# Nanobody Variants Against a Bacterial Glycogen-Binding Domain Protein

The target was a bacterial AMP-activated protein kinase glycogen-binding domain-containing protein.

Target sequence: MSATAVKRKRVKFELNADEDNTVYVAGSFNDWNPKKNKLKFKDGIFATSVLLPRGRYEYKFVVNDTWCVDPDCEEWAPNEMGSLNSIKTVE

Starting nanobody, numbered sequentially along the chain: QVQLVESGGGMVQPGGSLRLSCAASGFFFSIFAMSWVRRAPGKGPEWVSTISADGTHTSYADSVKGRFTISRDNAKNTLYLQMNSLKPEDTALYYCATDGPPGKDGFQHWGQGTQVTVSS

All complexes described here were computed, and the binding outcomes drawn from them are predictions, not measurements.

## 1. H57Y

The first candidate carried H57Y in the binder's CDR2, where histidine lay against target W76. Predicted binding was weaker, and the starting design remained the template. The variant could not be placed reliably on the target. The larger ring may have fitted poorly in these particular surroundings.

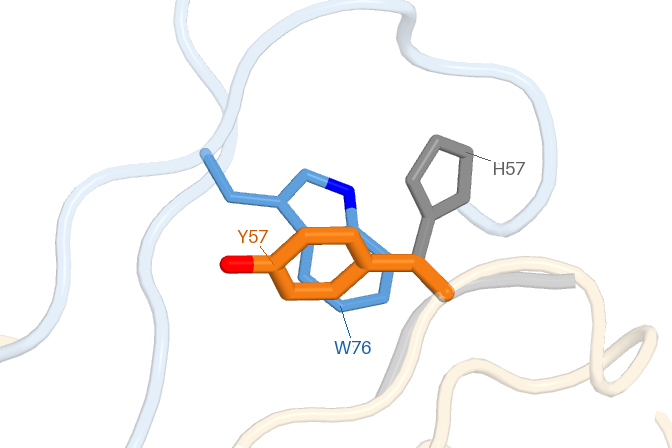
H57Y overlaid on the template's pose beside target W76, with the old side chain gray, the new one orange and the target blue. Only one of the repeated predictions is pictured each time, with dashes for its possible hydrogen bonds; the discussion ignores those that don't recur across predictions.

## 2. D99E

The mutation D99E lengthened a CDR3 aspartate that rested against target K60. Predicted affinity rose, and this candidate became the template. Glutamate formed a salt bridge with K60, touched target S83, and hydrogen-bonded to S83 and the backbone of target L84. Its extra methylene probably brought the carboxylate within better reach of these partners.

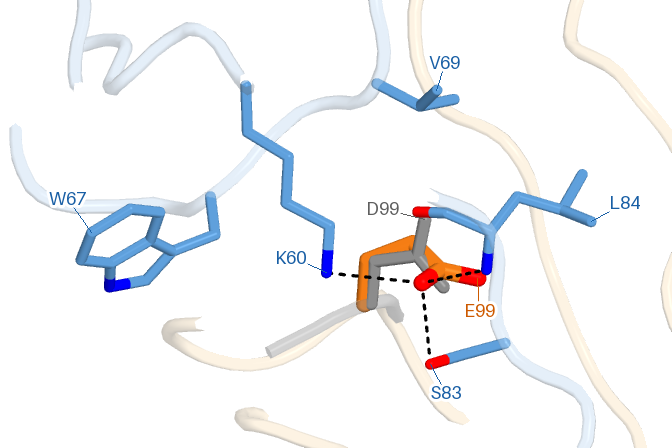
D99E among target K60, W67, V69, S83 and L84.

## 3. F32W and G103L

F32W enlarged a CDR1 ring lying on target T66, W67 and C68, while G103L replaced a CDR3 glycine whose backbone hydrogen-bonded to target N79. The predicted effect was strongly negative, and no dependable complex emerged. The indole may have crowded the target strand, or leucine may have distorted CDR3.

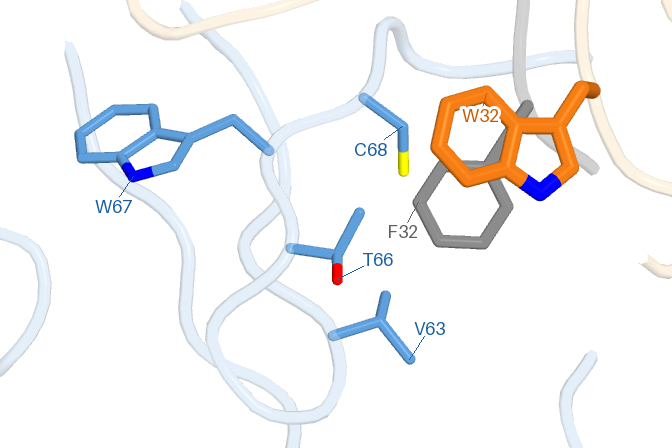
F32W beside target V63, T66, W67 and C68.

## 4. F32N and E99D

F32N put a small amide in place of the ring on target T66, W67 and C68, and E99D shortened the acid engaging target K60, S83 and L84. Predicted affinity fell sharply, leaving the binding geometry uncertain. Reversing a favorable mutation probably contributed, and losing the aromatic surface may have added to the cost.

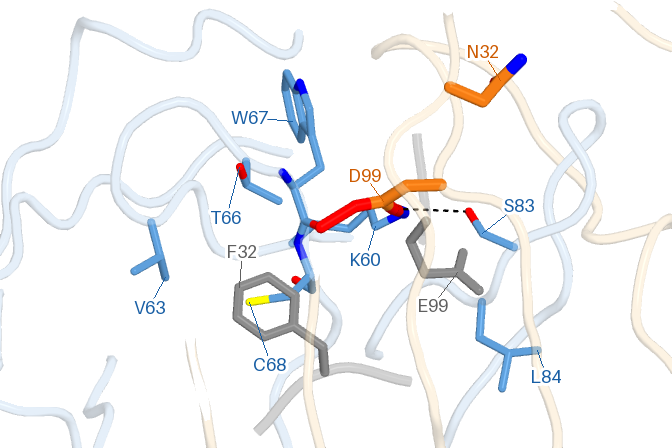
F32N and E99D with target K60, T66, W67, C68, S83 and L84.

## 5. P101A and P102Y

P101A and P102Y replaced adjacent CDR3 prolines, the first touching target W67 and the second target W32 and W67. Predicted binding was much weaker, with no reliable placement. Prolines restrict a loop and sit well against aromatic faces, so either mutation could have sacrificed rigidity as well as fit.

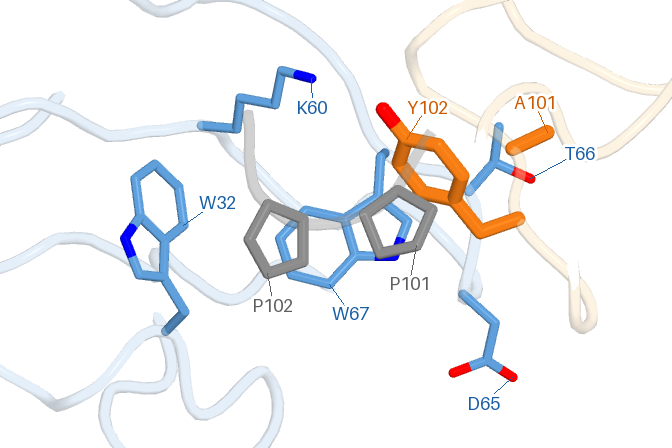
P101A and P102Y overlaid on the template's pose near target W32, K60 and W67.

## 6. H57M and P102V

This candidate combined H57M, at the CDR2 contact with target W76, and P102V, at the CDR3 contact with target W32 and W67. Predicted affinity fell steeply, and the new contacts could not be established. Each mutation removed a ring lying against tryptophan, a plausible cost at either site.

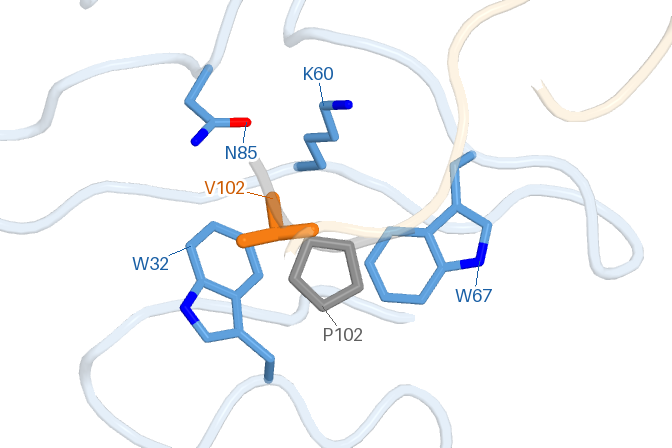
P102V near target W32, K60, W67 and N85.

## 7. I31L and K104W

I31L moved the branch point of a CDR1 side chain touching target C68 and P71, and K104W replaced a CDR3 lysine that only grazed target M81. The pair had a large negative predicted effect. With no trustworthy pose, it was unclear whether the altered shape, the added bulk or the lost charge mattered.

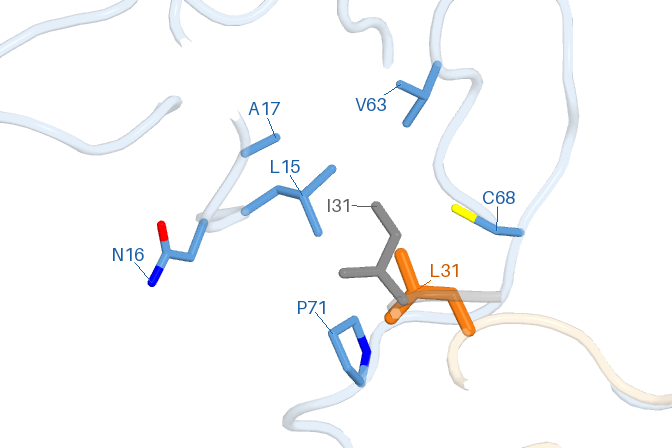
I31L among target L15, A17, V63, C68 and P71.

## 8. Q108L

Q108L changed a CDR3 glutamine that lay on target T66 and hydrogen-bonded to the backbone of target D65 and W67. Predicted binding was far weaker, so the template still carried only D99E. No convincing complex was obtained. Leucine's side chain cannot hydrogen-bond, which probably left those target backbone groups without a partner.

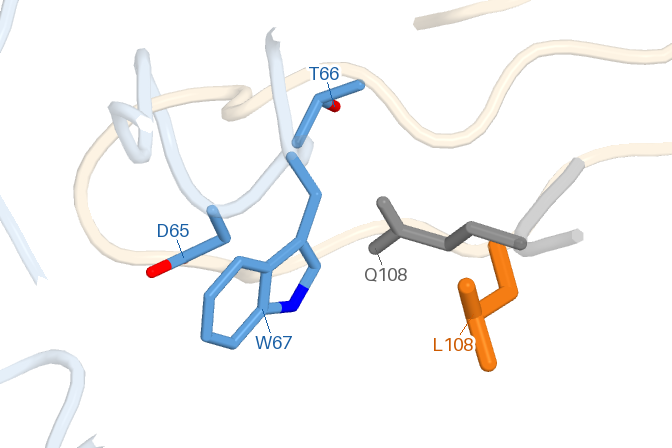
Q108L overlaid on the template's pose beside target D65, T66 and W67.

## 9. S52F and H57Y

S52F and H57Y altered two CDR2 residues that both touched target W76. Predicted affinity rose greatly, and both mutations entered the template.

F52 contacted target P71, W76 and L84, while Y57 stayed on W76. Elsewhere, binder F32 gained target V63 and binder A53 lost P71. Because H57Y alone had been unfavorable in the starting design, the broader nonpolar coverage of F52 was the likelier source of the gain, although S52F was never tried separately.

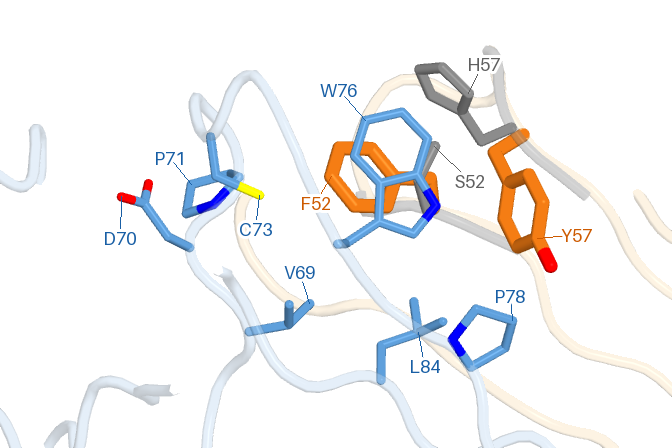
S52F and H57Y with target V69, P71, W76, P78 and L84.

## 10. Y57M and E99T

Y57M replaced the CDR2 ring on target W76, and E99T replaced the CDR3 acid bonded to target K60, S83 and L84. The predicted effect was markedly negative.

M57 still touched W76, while T99 hydrogen-bonded to K60 and touched target W67. Binder A33 gained target V69, and binder F28 lost target A17. The missing salt bridge was a likely cause, though methionine may also have been a poor substitute for a ring.

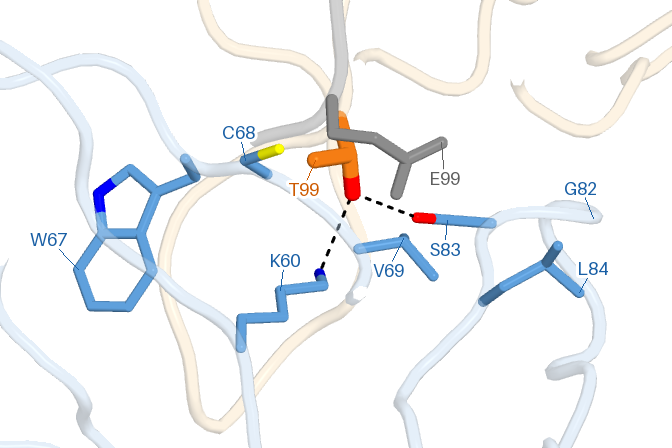
E99T among target K60, W67, V69, S83 and L84.

## 11. P101G and P102I

P101G and P102I exchanged the CDR3 prolines that together covered target W32 and W67. Predicted affinity fell far below that of the template, and the binder found no well-defined position. Flexible glycine and branched isoleucine may have failed to hold the loop's shape, but their effects could not be separated.

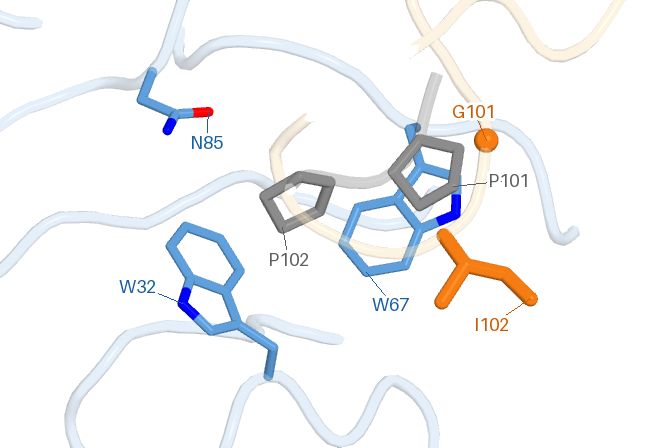
P101G and P102I overlaid on the template's pose near target W32, W67 and N85.

## 12. T50L and E99L

T50L changed a CDR2 threonine that touched target L84 and hydrogen-bonded to the backbone of target G82. E99L changed the glutamate paired with target K60. Predicted binding became much weaker.

L50 kept only the L84 contact, and L99 merely brushed target W67, V69, S83 and L84. The leucines apparently offered too little packing to repay the lost salt bridge and hydrogen bonds.

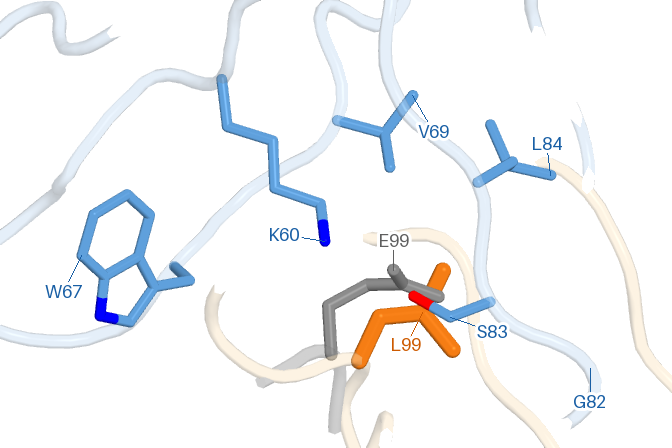
E99L among target K60, W67, V69, G82, S83 and L84.

## 13. G100L

G100L added a side chain to a CDR3 glycine whose backbone hydrogen-bonded to target K60. The predicted effect was large and negative. No dependable contacts were available to explain it, though a branched, purely nonpolar group may have been ill suited to this part of the loop.

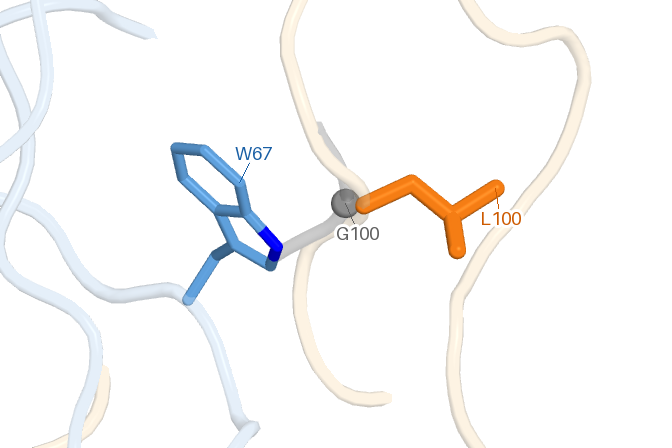
G100L beside target W67.

## 14. I31S and F107V

I31S replaced the CDR1 isoleucine on target L15 and C68, and F107V shrank a CDR3 residue in glancing contact with target M81 and S83. Predicted affinity fell heavily, and the pose was unresolved. Both mutations removed hydrophobic surface, so either could have loosened the interface.

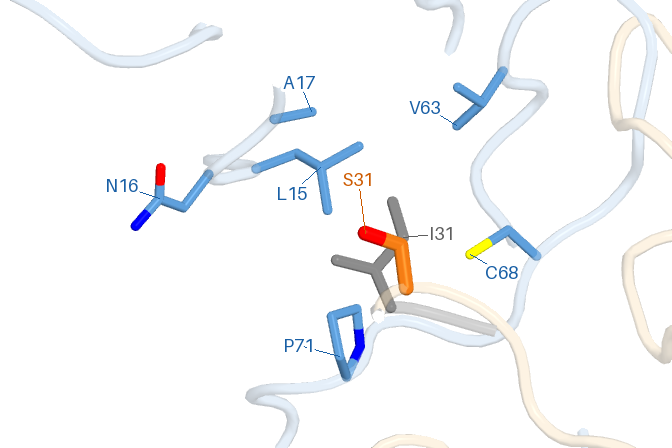
I31S overlaid on the template's pose near target L15, V63 and C68.

## 15. I31S and D105T

I31S, at the same contact with target L15 and C68, was next paired with D105T, at a CDR3 residue that skimmed target N79 and M81. Predicted binding was again far weaker, without a credible complex. The shared mutation suggested that serine was too small and polar for position 31, but neither candidate isolated it.

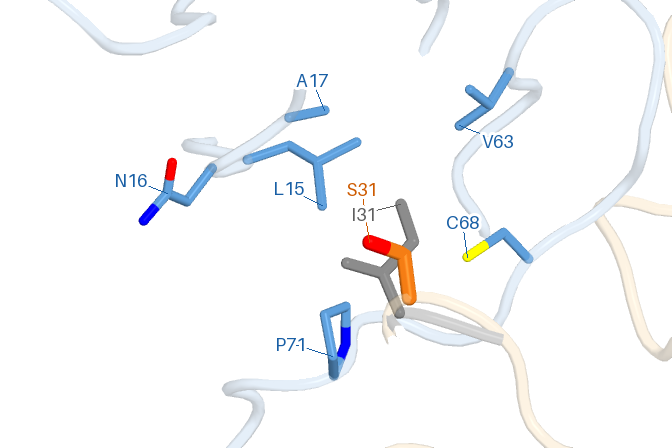
I31S overlaid on the template's pose among target L15, A17, C68 and P71.

## 16. F28P and G100Q

F28P replaced a CDR1 phenylalanine resting on target A17, and G100Q replaced the CDR3 glycine whose backbone bonded to target K60. The predicted effect was positive, and both mutations were carried forward.

P28 only grazed target N21, V63 and N64. Q100 hydrogen-bonded to target N79, lay against target M81 and bonded through its backbone to target S83. Binder Y57 gained target L84, binder T98 gained target T66, and binder I31 lost target C68. Binder E99 traded its hydrogen bond to S83 for one to the backbone of target V69.

Glutamine's polar tip may explain why it was accommodated where leucine was not, although proline could also have helped by stiffening CDR1.

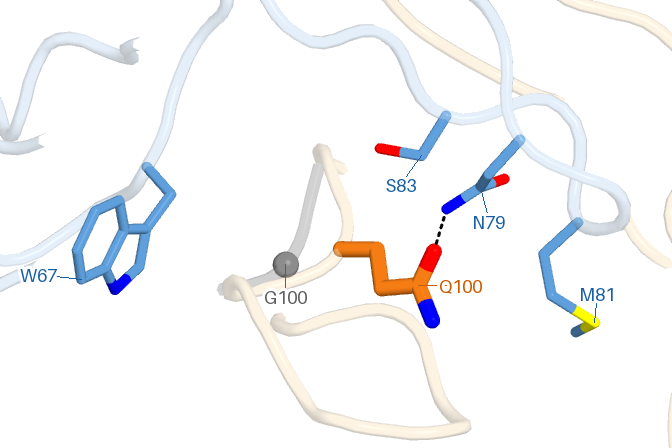
G100Q with target W67, N79, M81 and S83.

## 17. Y57R and E99D

Y57R replaced the CDR2 ring on target W76 and L84, while E99D shortened the CDR3 acid engaging target K60 and V69. Predicted affinity fell substantially.

R57 touched W76 and hydrogen-bonded to the backbone of target P71 and C73. D99 kept the salt bridge and the bond to V69's backbone, and the backbone of binder Q100 switched from target S83 to K60. Polar bonding thus remained plentiful, and the lost packing against L84 and V69 may have mattered more.

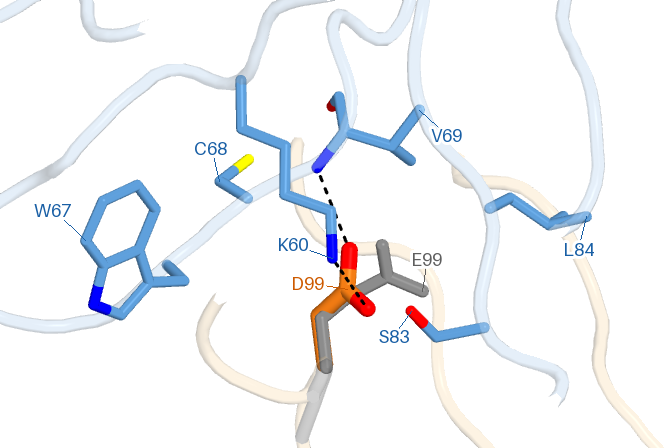
E99D among target K60, W67, V69, S83 and L84.

## 18. F107I

F107I exchanged the CDR3 ring lying on target M81 for a branched aliphatic group. Predicted binding was much weaker. I107 made no lasting contact and the pose shifted. Binder framework residue W47 lost M81, while binder T50 and Q108 lost their hydrogen bonds to target G82 and D65, respectively. The ring therefore seemed to help seat the wider interface.

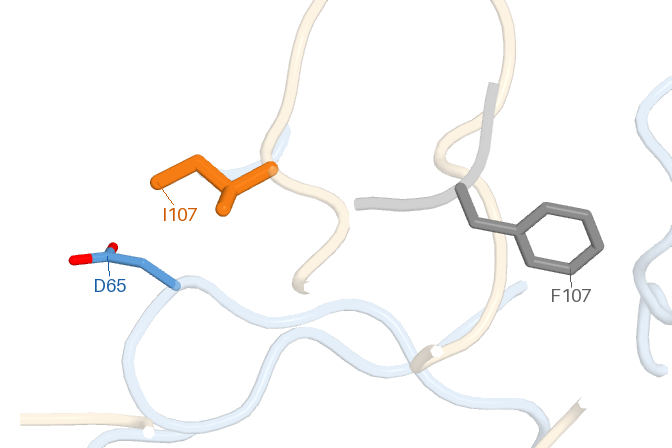
F107I near target D65, with the template binder overlaid on the new pose.

## 19. F32D

F32D introduced an acid where the CDR1 ring covered target V63, T66 and C68. The predicted effect was strongly negative. D32 held no stable contact, and the binder adopted a different pose. A short carboxylate is costly to strip of water and probably could not replace a ring on this largely nonpolar patch.

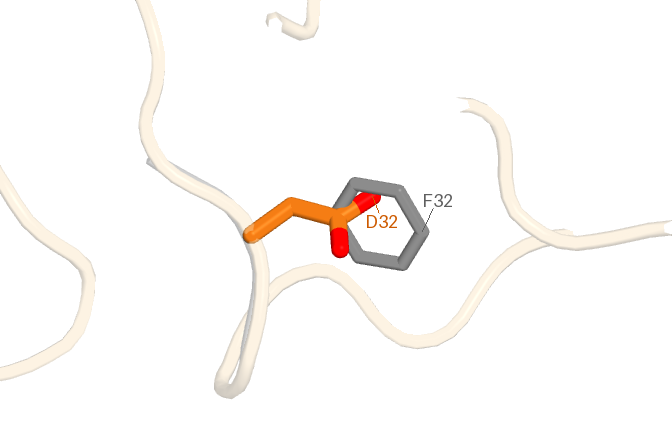
F32D with the template binder overlaid on the new pose and no target residue close enough to show.

## What the predictions favor

The best design overall was candidate 16, which carried F28P, S52F, H57Y, D99E and G100Q. Its modeled interface was well defined, and its predicted binding was far stronger than that of the starting design.

Final sequence: QVQLVESGGGMVQPGGSLRLSCAASGFPFSIFAMSWVRRAPGKGPEWVSTIFADGTYTSYADSVKGRFTISRDNAKNTLYLQMNSLKPEDTALYYCATEQPPGKDGFQHWGQGTQVTVSS

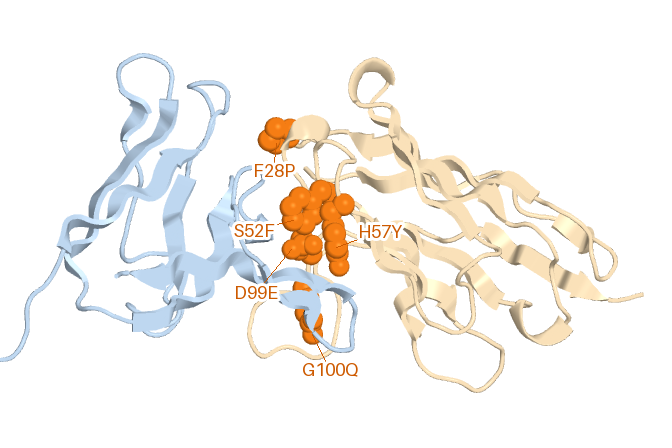
The final complex, with the target pale blue, the binder pale orange and the side chains that differ from the start as orange spheres.

In CDR3, the predictions favor polar side chains with enough reach: glutamate at 99 to pair with target K60, glutamine at 100 beside target N79, and glutamine at 108 to bond with the backbone of target D65 and W67. Binder T50 and H109 add hydrogen bonds to target G82 and T66, respectively.

Around these, they favor rings and closely fitting nonpolar groups. Binder F52 and Y57 cover target W76 and L84, binder F32 covers target V63, T66 and C68, and binder F107 and W47 meet target M81. Isoleucine at 31 suits target L15, and prolines at 101 and 102 suit target W32 and W67, although the evidence for these three positions came from paired mutations.

The predictions argue against leucine at binder positions 100 and 108, shorter or uncharged residues at 99, replacement of the prolines, and loss of phenylalanine at 32 or 107. Added hydrophobic bulk appears useful where it meets a nonpolar surface, as at target W76 and L84, and costly where it displaces a hydrogen bond or salt bridge.